A binder for this site has to handle two kinds of chemistry at once. The target, an Immunity protein 40 domain-containing protein from Bacteroidales, presents strands in which glycines sit among aromatic and aliphatic residues, with acidic side chains scattered across and around them. Nonpolar surface is favorable to bury, but a carboxylate is costly to pull out of water unless it finds a new partner.

Target sequence: MKKNDIISIIQDNDISEYYSLKHLGIEGYAFPDHEALKIVQLCKLLLIPILGGDVYSLNDSIIEGLDDNWYYDRTPSESYYNYVQNSCNKSESYIRTYKNHFCDRTLFSLVIED

The starting design, a 75-residue minibinder: MFKSIDELLDYLKKNEGMSDKSLKKIKEMYDEAGGSQEAFEEIHDFIINVIKKSGSKGIPLAQLRYELKRLFKKK

The two are predicted to dock like this:
């Protein structure tokens, strides 16, 4: 079974803007809203649940964590398909409604199960 | 090195300016993980590493939540 891998999603799917979080001690990447939304739709198509995410600011090439995040917990009776749909829909809703008015300066990380 | 979740939360509030919202989320994660020494150590090490590396006060709590759930999923 192929493991879920955000790098593979980036490389295979025309994701053109992403930022490493390694300098913050975090393995992974953050994306502006339009790229994050592409990834959410890809996860729905690939049946990959999104467990949650964190929000960051980008100012003058400096990335800082913001005090904002979301997550979705699978309910015990939830089918895998519904879990994917619901978790991805939670992420989409959060990203679309986040209005901190740091347009290209707001980044979202996405936590996927590997 | 802190010895308890309450010492860590107090430090984060007073010295790092962490919001009450985020402190509550950390306490909830600790309690949901069973309130154990092991849960405390995981939370402590994650948060302190982020602070050491970034100087940032915005801790990625969704990532921390995943790490805690992964730990307990294996038990």
């Amino acid at each position: 079974m192929k493991k879920n891998d955000i790098i593979s999603i980036i490389q295979d799917n025309d994701i053109s803007e992403y930022y490493s979080l390694k300098h913050l001690g975090i393995e992974g990447y953050a994306f502006p809203d339009h790229e994050a939304l592409k990834i959410v739709q890809l996860c729905k198509l690939l049946l990959i649940p999104i467990l949650g995410g964190d929000v960051y600011s980008l100012n003058d090439s400096i990335i800082e964590g913001l005090d904002d995040n979301w997550y979705y917990d699978r309910t015990p009776s939830e089918s895998y398909y519904n879990y994917v749909q619901n978790s991805c829909n939670k992420s989409e809703s959060y990203i679309r409604t986040y209005k901190n008015h740091f347009c290209d300066r707001t980044l979202f990380s996405l936590v996927i199960e590997d | 090195m802190f010895k308890s979740i309450d010492e860590l939360l107090d430090y984060l509030k007073k010295n790092e300016g962490m919001s009450d919202k985020s402190l509550k989320k950390i306490k909830e994660m600790y309690d949901e993980a069973g309130g154990s020494q092991e849960a405390f150590e995981e939370i402590h090490d994650f948060i302190i590493n982020v602070i050491k590396k970034s100087g940032s006060k915005g801790i990625p709590l969704a990532q921390l939540r995943y790490e805690l759930k992964r730990l307990f999923k294996k038990k």

All structures and outcomes here are computed rather than measured, with each design judged at the interface of its predicted complex.

In the starting model, binder Leu61, Ala62 and Gln63 in helix 4 make backbone hydrogen bonds to target Asp54. Further along, binder Arg65 and Lys69 form salt bridges with target Asp73. Helix 2 offers polar side chains to target Asp67, Asp68 and Asn69, while helix 3 rests against target Leu24. Each variant is built on the working design, the best one so far.

## Variant 1: P60F + R65F + Y66A

P60F + R65F + Y66A is a far poorer predicted binder than the starting design. Originally, the binder's loop residue Pro60 lies against target Ile26 and Asp54, and its Arg65 meets target Tyr71 and Asp73. Binder Tyr66 covers target Leu51 and Val111 and hydrogen bonds to Asp114. The variant cannot be placed reliably, so its contacts are unknown. Giving up a rigid proline, a positive charge and a well-seated ring together may be too much.

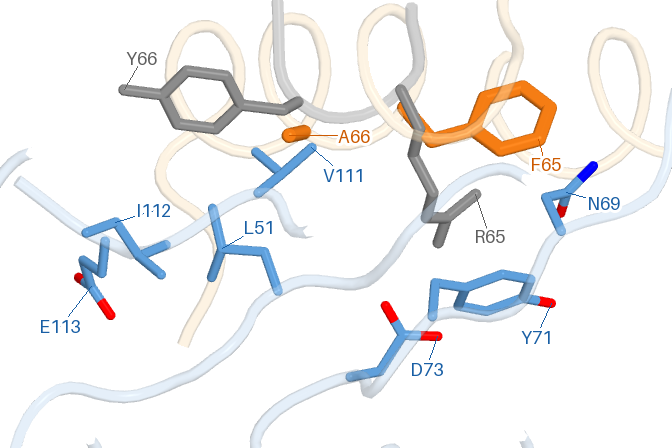
Binder mutations Y66A + R65F, with old side chains in gray, new ones in orange, and target residues including Leu51, Tyr71, Asp73 and Val111 in blue. These views use one predicted model apiece and draw its polar contacts as dashes; the text counts only contacts that most of the models share.

## Variant 2: A62L + R65E

The pair A62L + R65E underperforms in silico. Binder Leu62 extends alanine's contact with target Gly53 to Gly52, Asn69, Trp70 and Tyr71. Binder Glu65, however, puts a negative charge beside target Asp73 where there was a salt bridge, and helix 2 loses polar links from Lys21 and Lys25. Repulsion and lost bonds plausibly outweigh the extra packing.

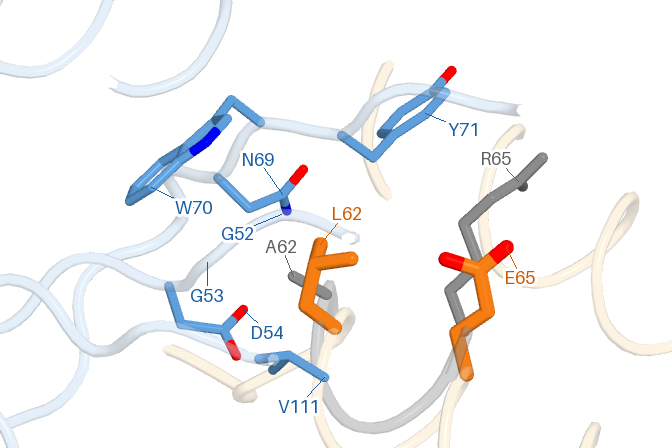
A62L + R65E, with target Gly52, Gly53, Asn69, Trp70 and Tyr71.

## Variant 3: S22R + S54H

S22R + S54H is predicted to impair binding severely. In helix 2, binder Arg22 touches target Asp67 but lacks serine's hydrogen bond to it. In helix 3, binder His54 keeps contact with target Leu24 and adds a hydrogen bond to the His23 backbone. Meanwhile, binder Lys21 loses its bond to the target's Asp67 backbone, and binder Lys53 leaves target Leu24. The larger side chains may be displacing their neighbors.

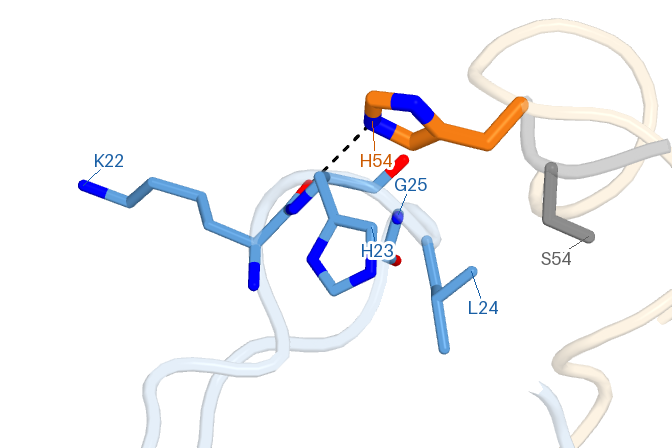
S54H, with target Lys22, His23, Leu24 and Gly25.

## Variant 4: G58D + I59F

With G58D + I59F, in the loop before helix 4, the design underperforms by a wide margin in silico. Binder Gly58 only grazes the target, whereas Asp58 meets target Leu24, Glu64 and Gly65, hydrogen bonding to the Gly65 backbone. Binder Phe59 stays as peripheral as the isoleucine, and binder Lys53 loses target Leu24. Placing an acid near target Glu64, or losing glycine's backbone freedom, could cost more than the new contacts return.

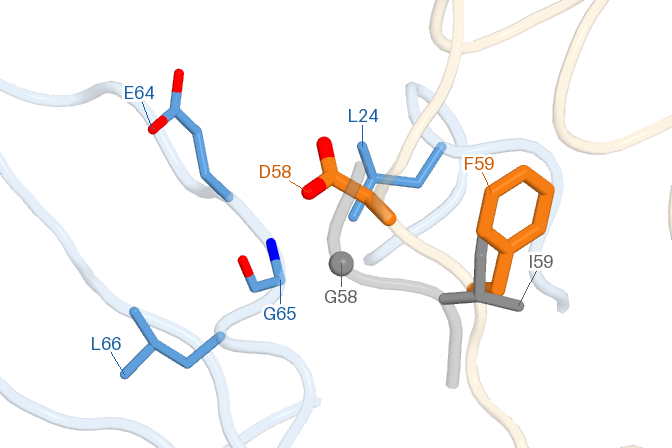
G58D + I59F, with target Leu24, Glu64, Gly65 and Leu66.

## Variant 5: S54L + A62K + Y66L

Combining S54L + A62K + Y66L gives a much poorer predicted binder, with no dependable binding geometry. In the working design, binder Ser54 touches target Leu24, and binder Ala62 sits over target Gly53. Lysine at 62 may bury a charge, while leucine cannot reproduce binder Tyr66's hydrogen bond to target Asp114.

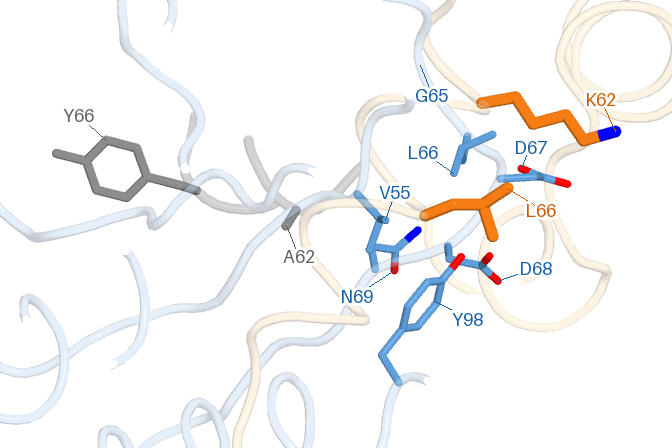
A62K + Y66L laid onto the working design's pose, with target residues including Leu66, Asp67, Asp68 and Asn69.

## Variant 6: L61H + A62Y

L61H + A62Y is predicted to impair binding greatly. Both binder positions originally hold target Asp54 through their backbone, and the variant's placement is too uncertain to show what survives. Two rings here might crowd the close approach those hydrogen bonds need.

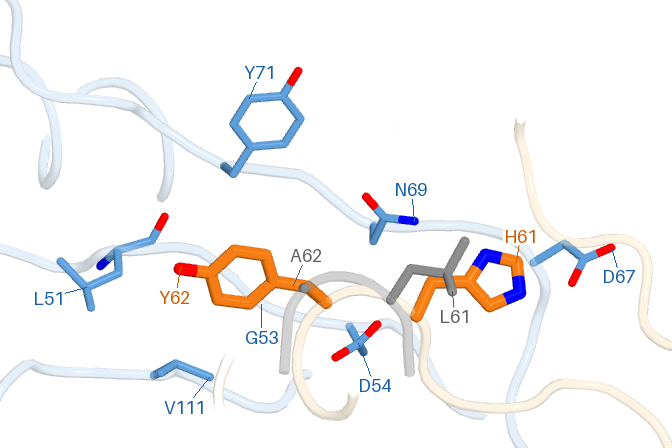
A62Y + L61H, with target Leu51, Gly53, Asp54 and Tyr71.

## Variant 7: S22N + K25L + I59V

S22N + K25L + I59V outperforms the starting design in silico and becomes the working design. Where binder Ser22 hydrogen bonds to target Asp67, Asn22 reaches the Asp67 side chain, its backbone and Asn69. Binder Leu25 trades lysine's hydrogen bond to target Asn69 for nonpolar contact with Tyr71, while binder Val59 remains at the fringe.

Elsewhere, binder Ser19 gains a backbone hydrogen bond to target Asp67 as binder Lys21 loses its own link to that residue, and binder Tyr66 picks up target Glu113. One reading is that the amide takes over the polar work and frees position 25 to cover a ring, though no single mutation can be credited.

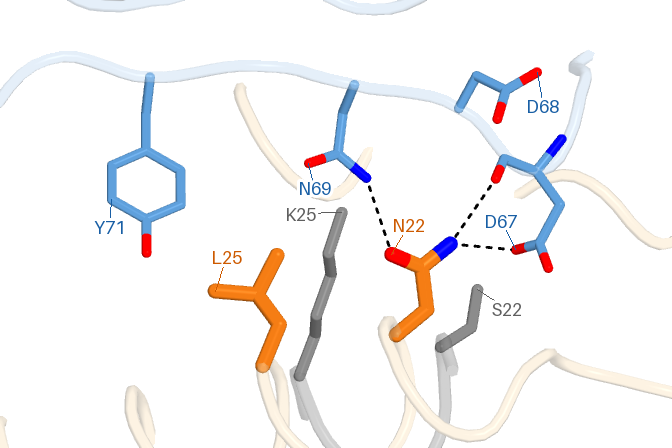
S22N + K25L, with target Asp67, Asp68, Asn69 and Tyr71.

## Variant 8: Q63A + R65V

Q63A + R65V is a poorer predicted binder than the new working design. Binder Ala63 retains the backbone hydrogen bond to target Asp54. Binder Val65 finds no lasting partner, giving up target Tyr71 and Asp73, and binder Tyr66 slips off target Glu113. Losing arginine's reach and charge seems the likelier cause.

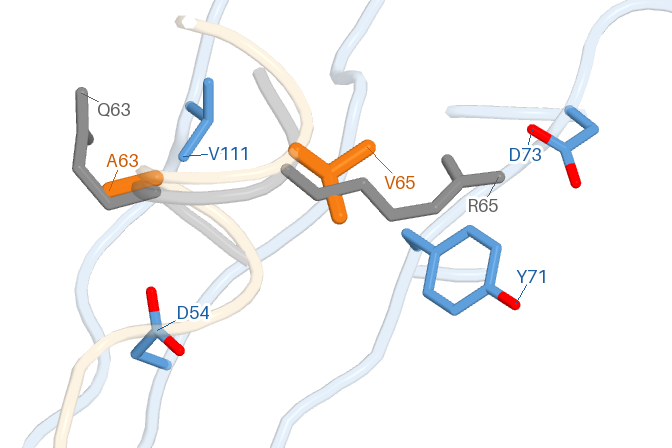
Q63A + R65V, with target Asp54, Tyr71, Asp73 and Val111.

## Variant 9: G58L + R65F

G58L + R65F underperforms heavily in silico. Binder Leu58 presses against target Gly65, which glycine only brushes. Binder Phe65 touches target Tyr71 and Asp73 but cannot form a salt bridge. As in variant 4, binder Lys53 loses target Leu24, suggesting that a side chain at 58 may disturb nearby packing.

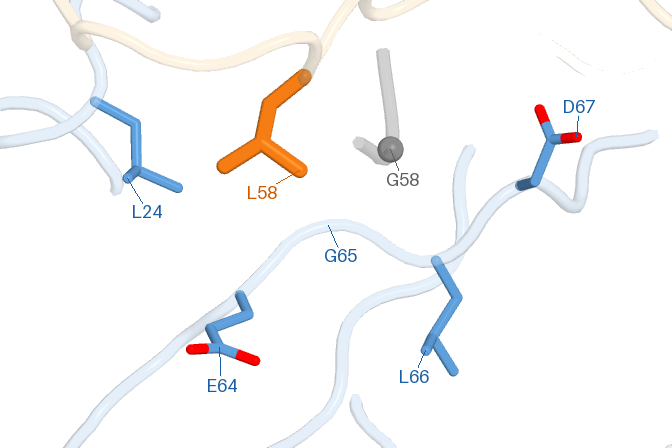
G58L, with target Leu24, Glu64, Gly65, Leu66 and Asp67.

## Variant 10: A62I + K69R

A62I + K69R is predicted to improve binding, and both mutations are carried forward. Where alanine rests on target Gly53, binder Ile62 spreads across Gly52, Gly53, Asp54, Asn69, Trp70, Tyr71 and Val111, keeping its backbone hydrogen bond. Binder Arg69 preserves the salt bridge to target Asp73. Binder Lys21 and Gly58 gain hydrogen bonds to the backbones of target Asn69 and Gly65, respectively, while binder Ser54 leaves target Leu24.

Glycines leave room on a strand's surface, and isoleucine plausibly fills it. Leucine covers similar ground in variant 2, where the accompanying R65E may mask a benefit. Here, too, the two mutations' effects cannot be separated.

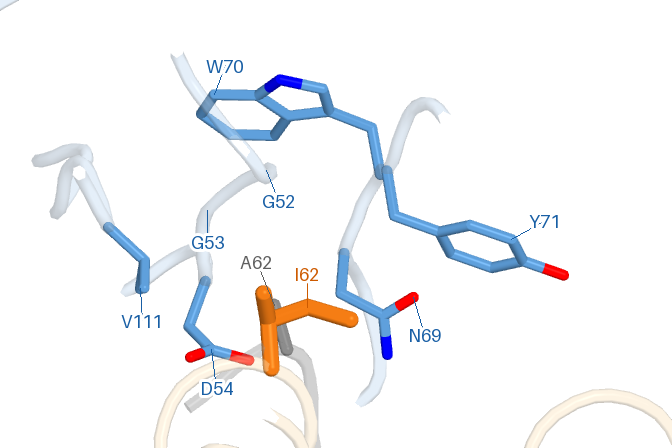
A62I, with target Gly52, Gly53, Asp54, Asn69, Trp70, Tyr71 and Val111.

## Variant 11: L61I + R65F

Against the updated working design, L61I + R65F underperforms in silico. Binder Ile61 keeps the backbone bond to target Asp54, and binder Phe65 still lies against target Tyr71. The visible loss is the salt bridge to target Asp73, which suggests that covering the ring is only part of arginine's job.

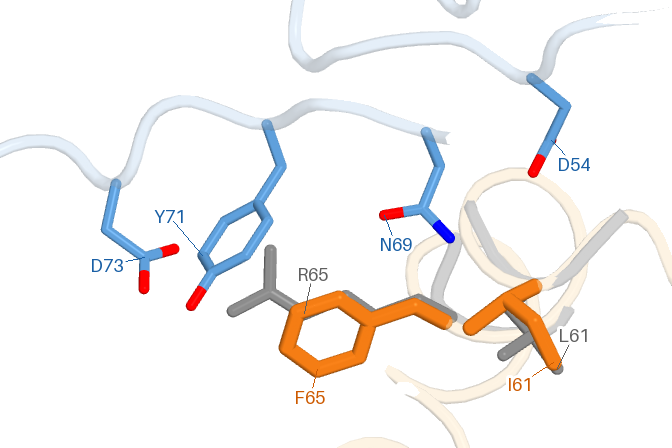
L61I + R65F, with target Asp54, Asn69, Tyr71 and Asp73.

## Variant 12: I62R + R65K + R69Y

I62R + R65K + R69Y makes a far poorer predicted binder, and the model yields no trustworthy complex. A charge replaces binder Ile62 over the target's glycines, and both arginines that pair with target Asp73 change. Lysine could still form a salt bridge, but tyrosine cannot, so packing and charge pairing may both suffer.

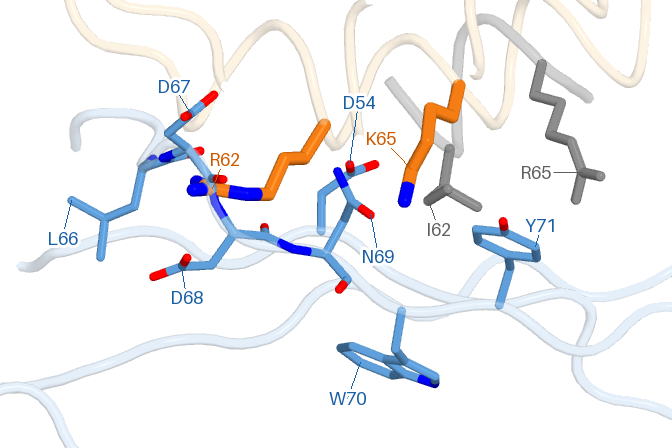
I62R + R65K laid onto the working design's pose, with target residues including Asp54, Asn69, Trp70 and Tyr71.

## Variant 13: E28H + L61K + Q63N

E28H + L61K + Q63N is predicted to impair binding sharply, leaving the binder's position unresolved. Beforehand, binder Glu28 in helix 2 only skims target Tyr71, while binder Leu61 and Gln63 bond to target Asp54 through backbone atoms that the replacements also have. These contacts do not explain the loss.

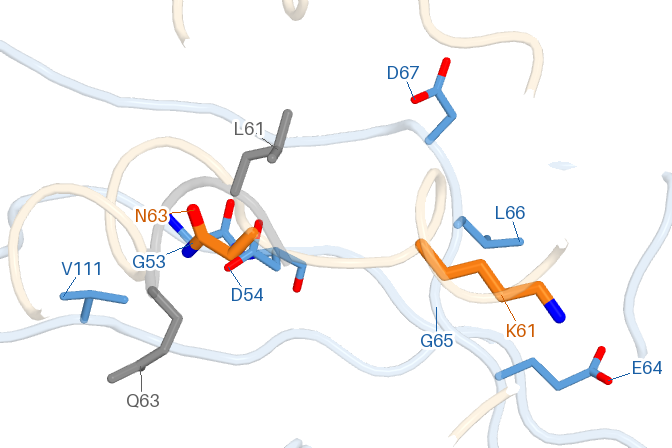
Q63N + L61K laid onto the working design's pose, with target residues including Gly53, Asp54, Glu64 and Leu66.

## Variant 14: L25I + L61E + R65K

In silico, L25I + L61E + R65K greatly underperforms the working design, and its contacts cannot be read reliably. Binder Leu25 and Arg65 both originally lean on target Tyr71, so reshaping them may loosen that packing. Binder Glu61 could also be repelled by target Asp54.

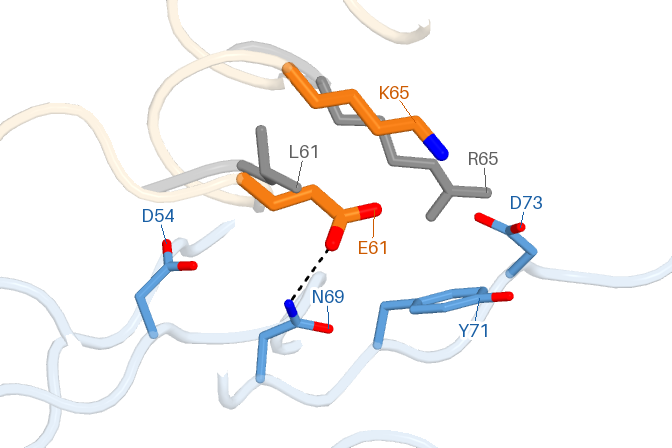
L61E + R65K, with target Asp54, Asn69, Tyr71 and Asp73.

## Variant 15: K21E + E28D + R70K

K21E + E28D + R70K leaves predicted binding essentially unchanged and is not carried forward. Binder Glu21 loses lysine's hydrogen bond to the target's Asn69 backbone, and binder Asp28 drops a marginal contact with target Tyr71. In helix 4, Lys70 forms a salt bridge with target Asp114, which arginine hardly reaches, and binder Gln63 gains contact with target Ile26. The gains and losses may cancel.

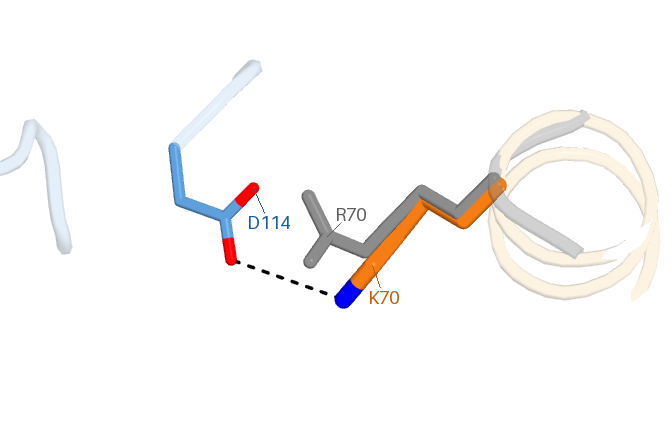
R70K, with target Asp114.

## Variant 16: N22D + R69L

N22D + R69L is a much poorer predicted binder. Binder Asp22 loses asparagine's hydrogen bonds to target Asp67 and Asn69, and the neighboring bonds from binder Ser19 and Lys21 disappear too. Aspartate lacks the amide's donor group and probably repels this acidic loop. Binder Leu69 also gives up the salt bridge to target Asp73, so either mutation could drive the result.

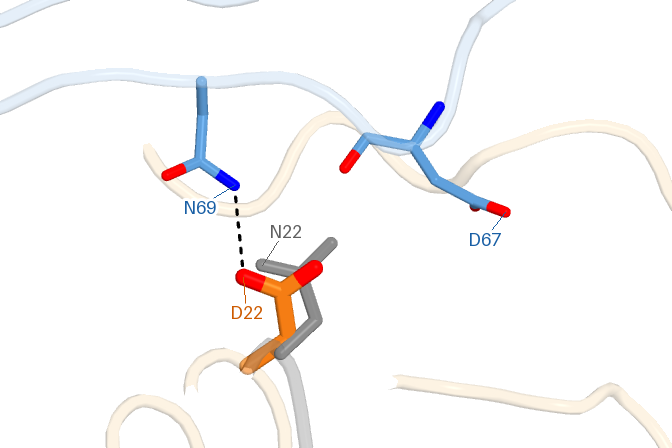
N22D, with target Asp67 and Asn69.

## What this target wants

The best design overall is variant 10, a better predicted binder than the start, with a confidently modelled interface. It carries S22N + K25L + I59V + A62I + K69R.

Final sequence: MFKSIDELLDYLKKNEGMSDKNLKLIKEMYDEAGGSQEAFEEIHDFIINVIKKSGSKGVPLIQLRYELRRLFKKK

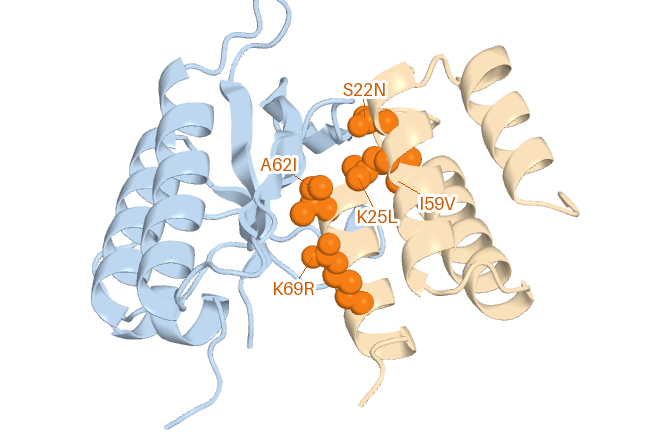
The whole final complex, with the target in pale blue, the binder in pale orange and side chains that differ from the start as orange spheres.

Because mutations always come in groups, the preferences at single positions are inferences. The predictions favor a helix 4 whose backbone at positions 61 to 63 holds target Asp54, with isoleucine at 62 filling the space over target Gly52 and Gly53. They favor long, positive side chains at binder positions 65 and 69 facing target Asp73, and every variant that replaces Arg65 underperforms in silico, even with lysine. Binder Tyr66 supplies both a ring for target Leu51 and Val111 and a hydrogen bond to Asp114. On helix 2, the favored pairing is a neutral amide at 22 for target Asp67 and Asn69, with leucine at 25 against target Tyr71.

On the binder, the predictions argue against acids at 22 or 65, charged or aromatic residues at 62, polar replacements for Leu61, and added bulk at Ser54 or Gly58. Overall, they favor adding nonpolar contact where the target leaves room, while keeping polar partners for its Asp54, Asp67 and Asp73.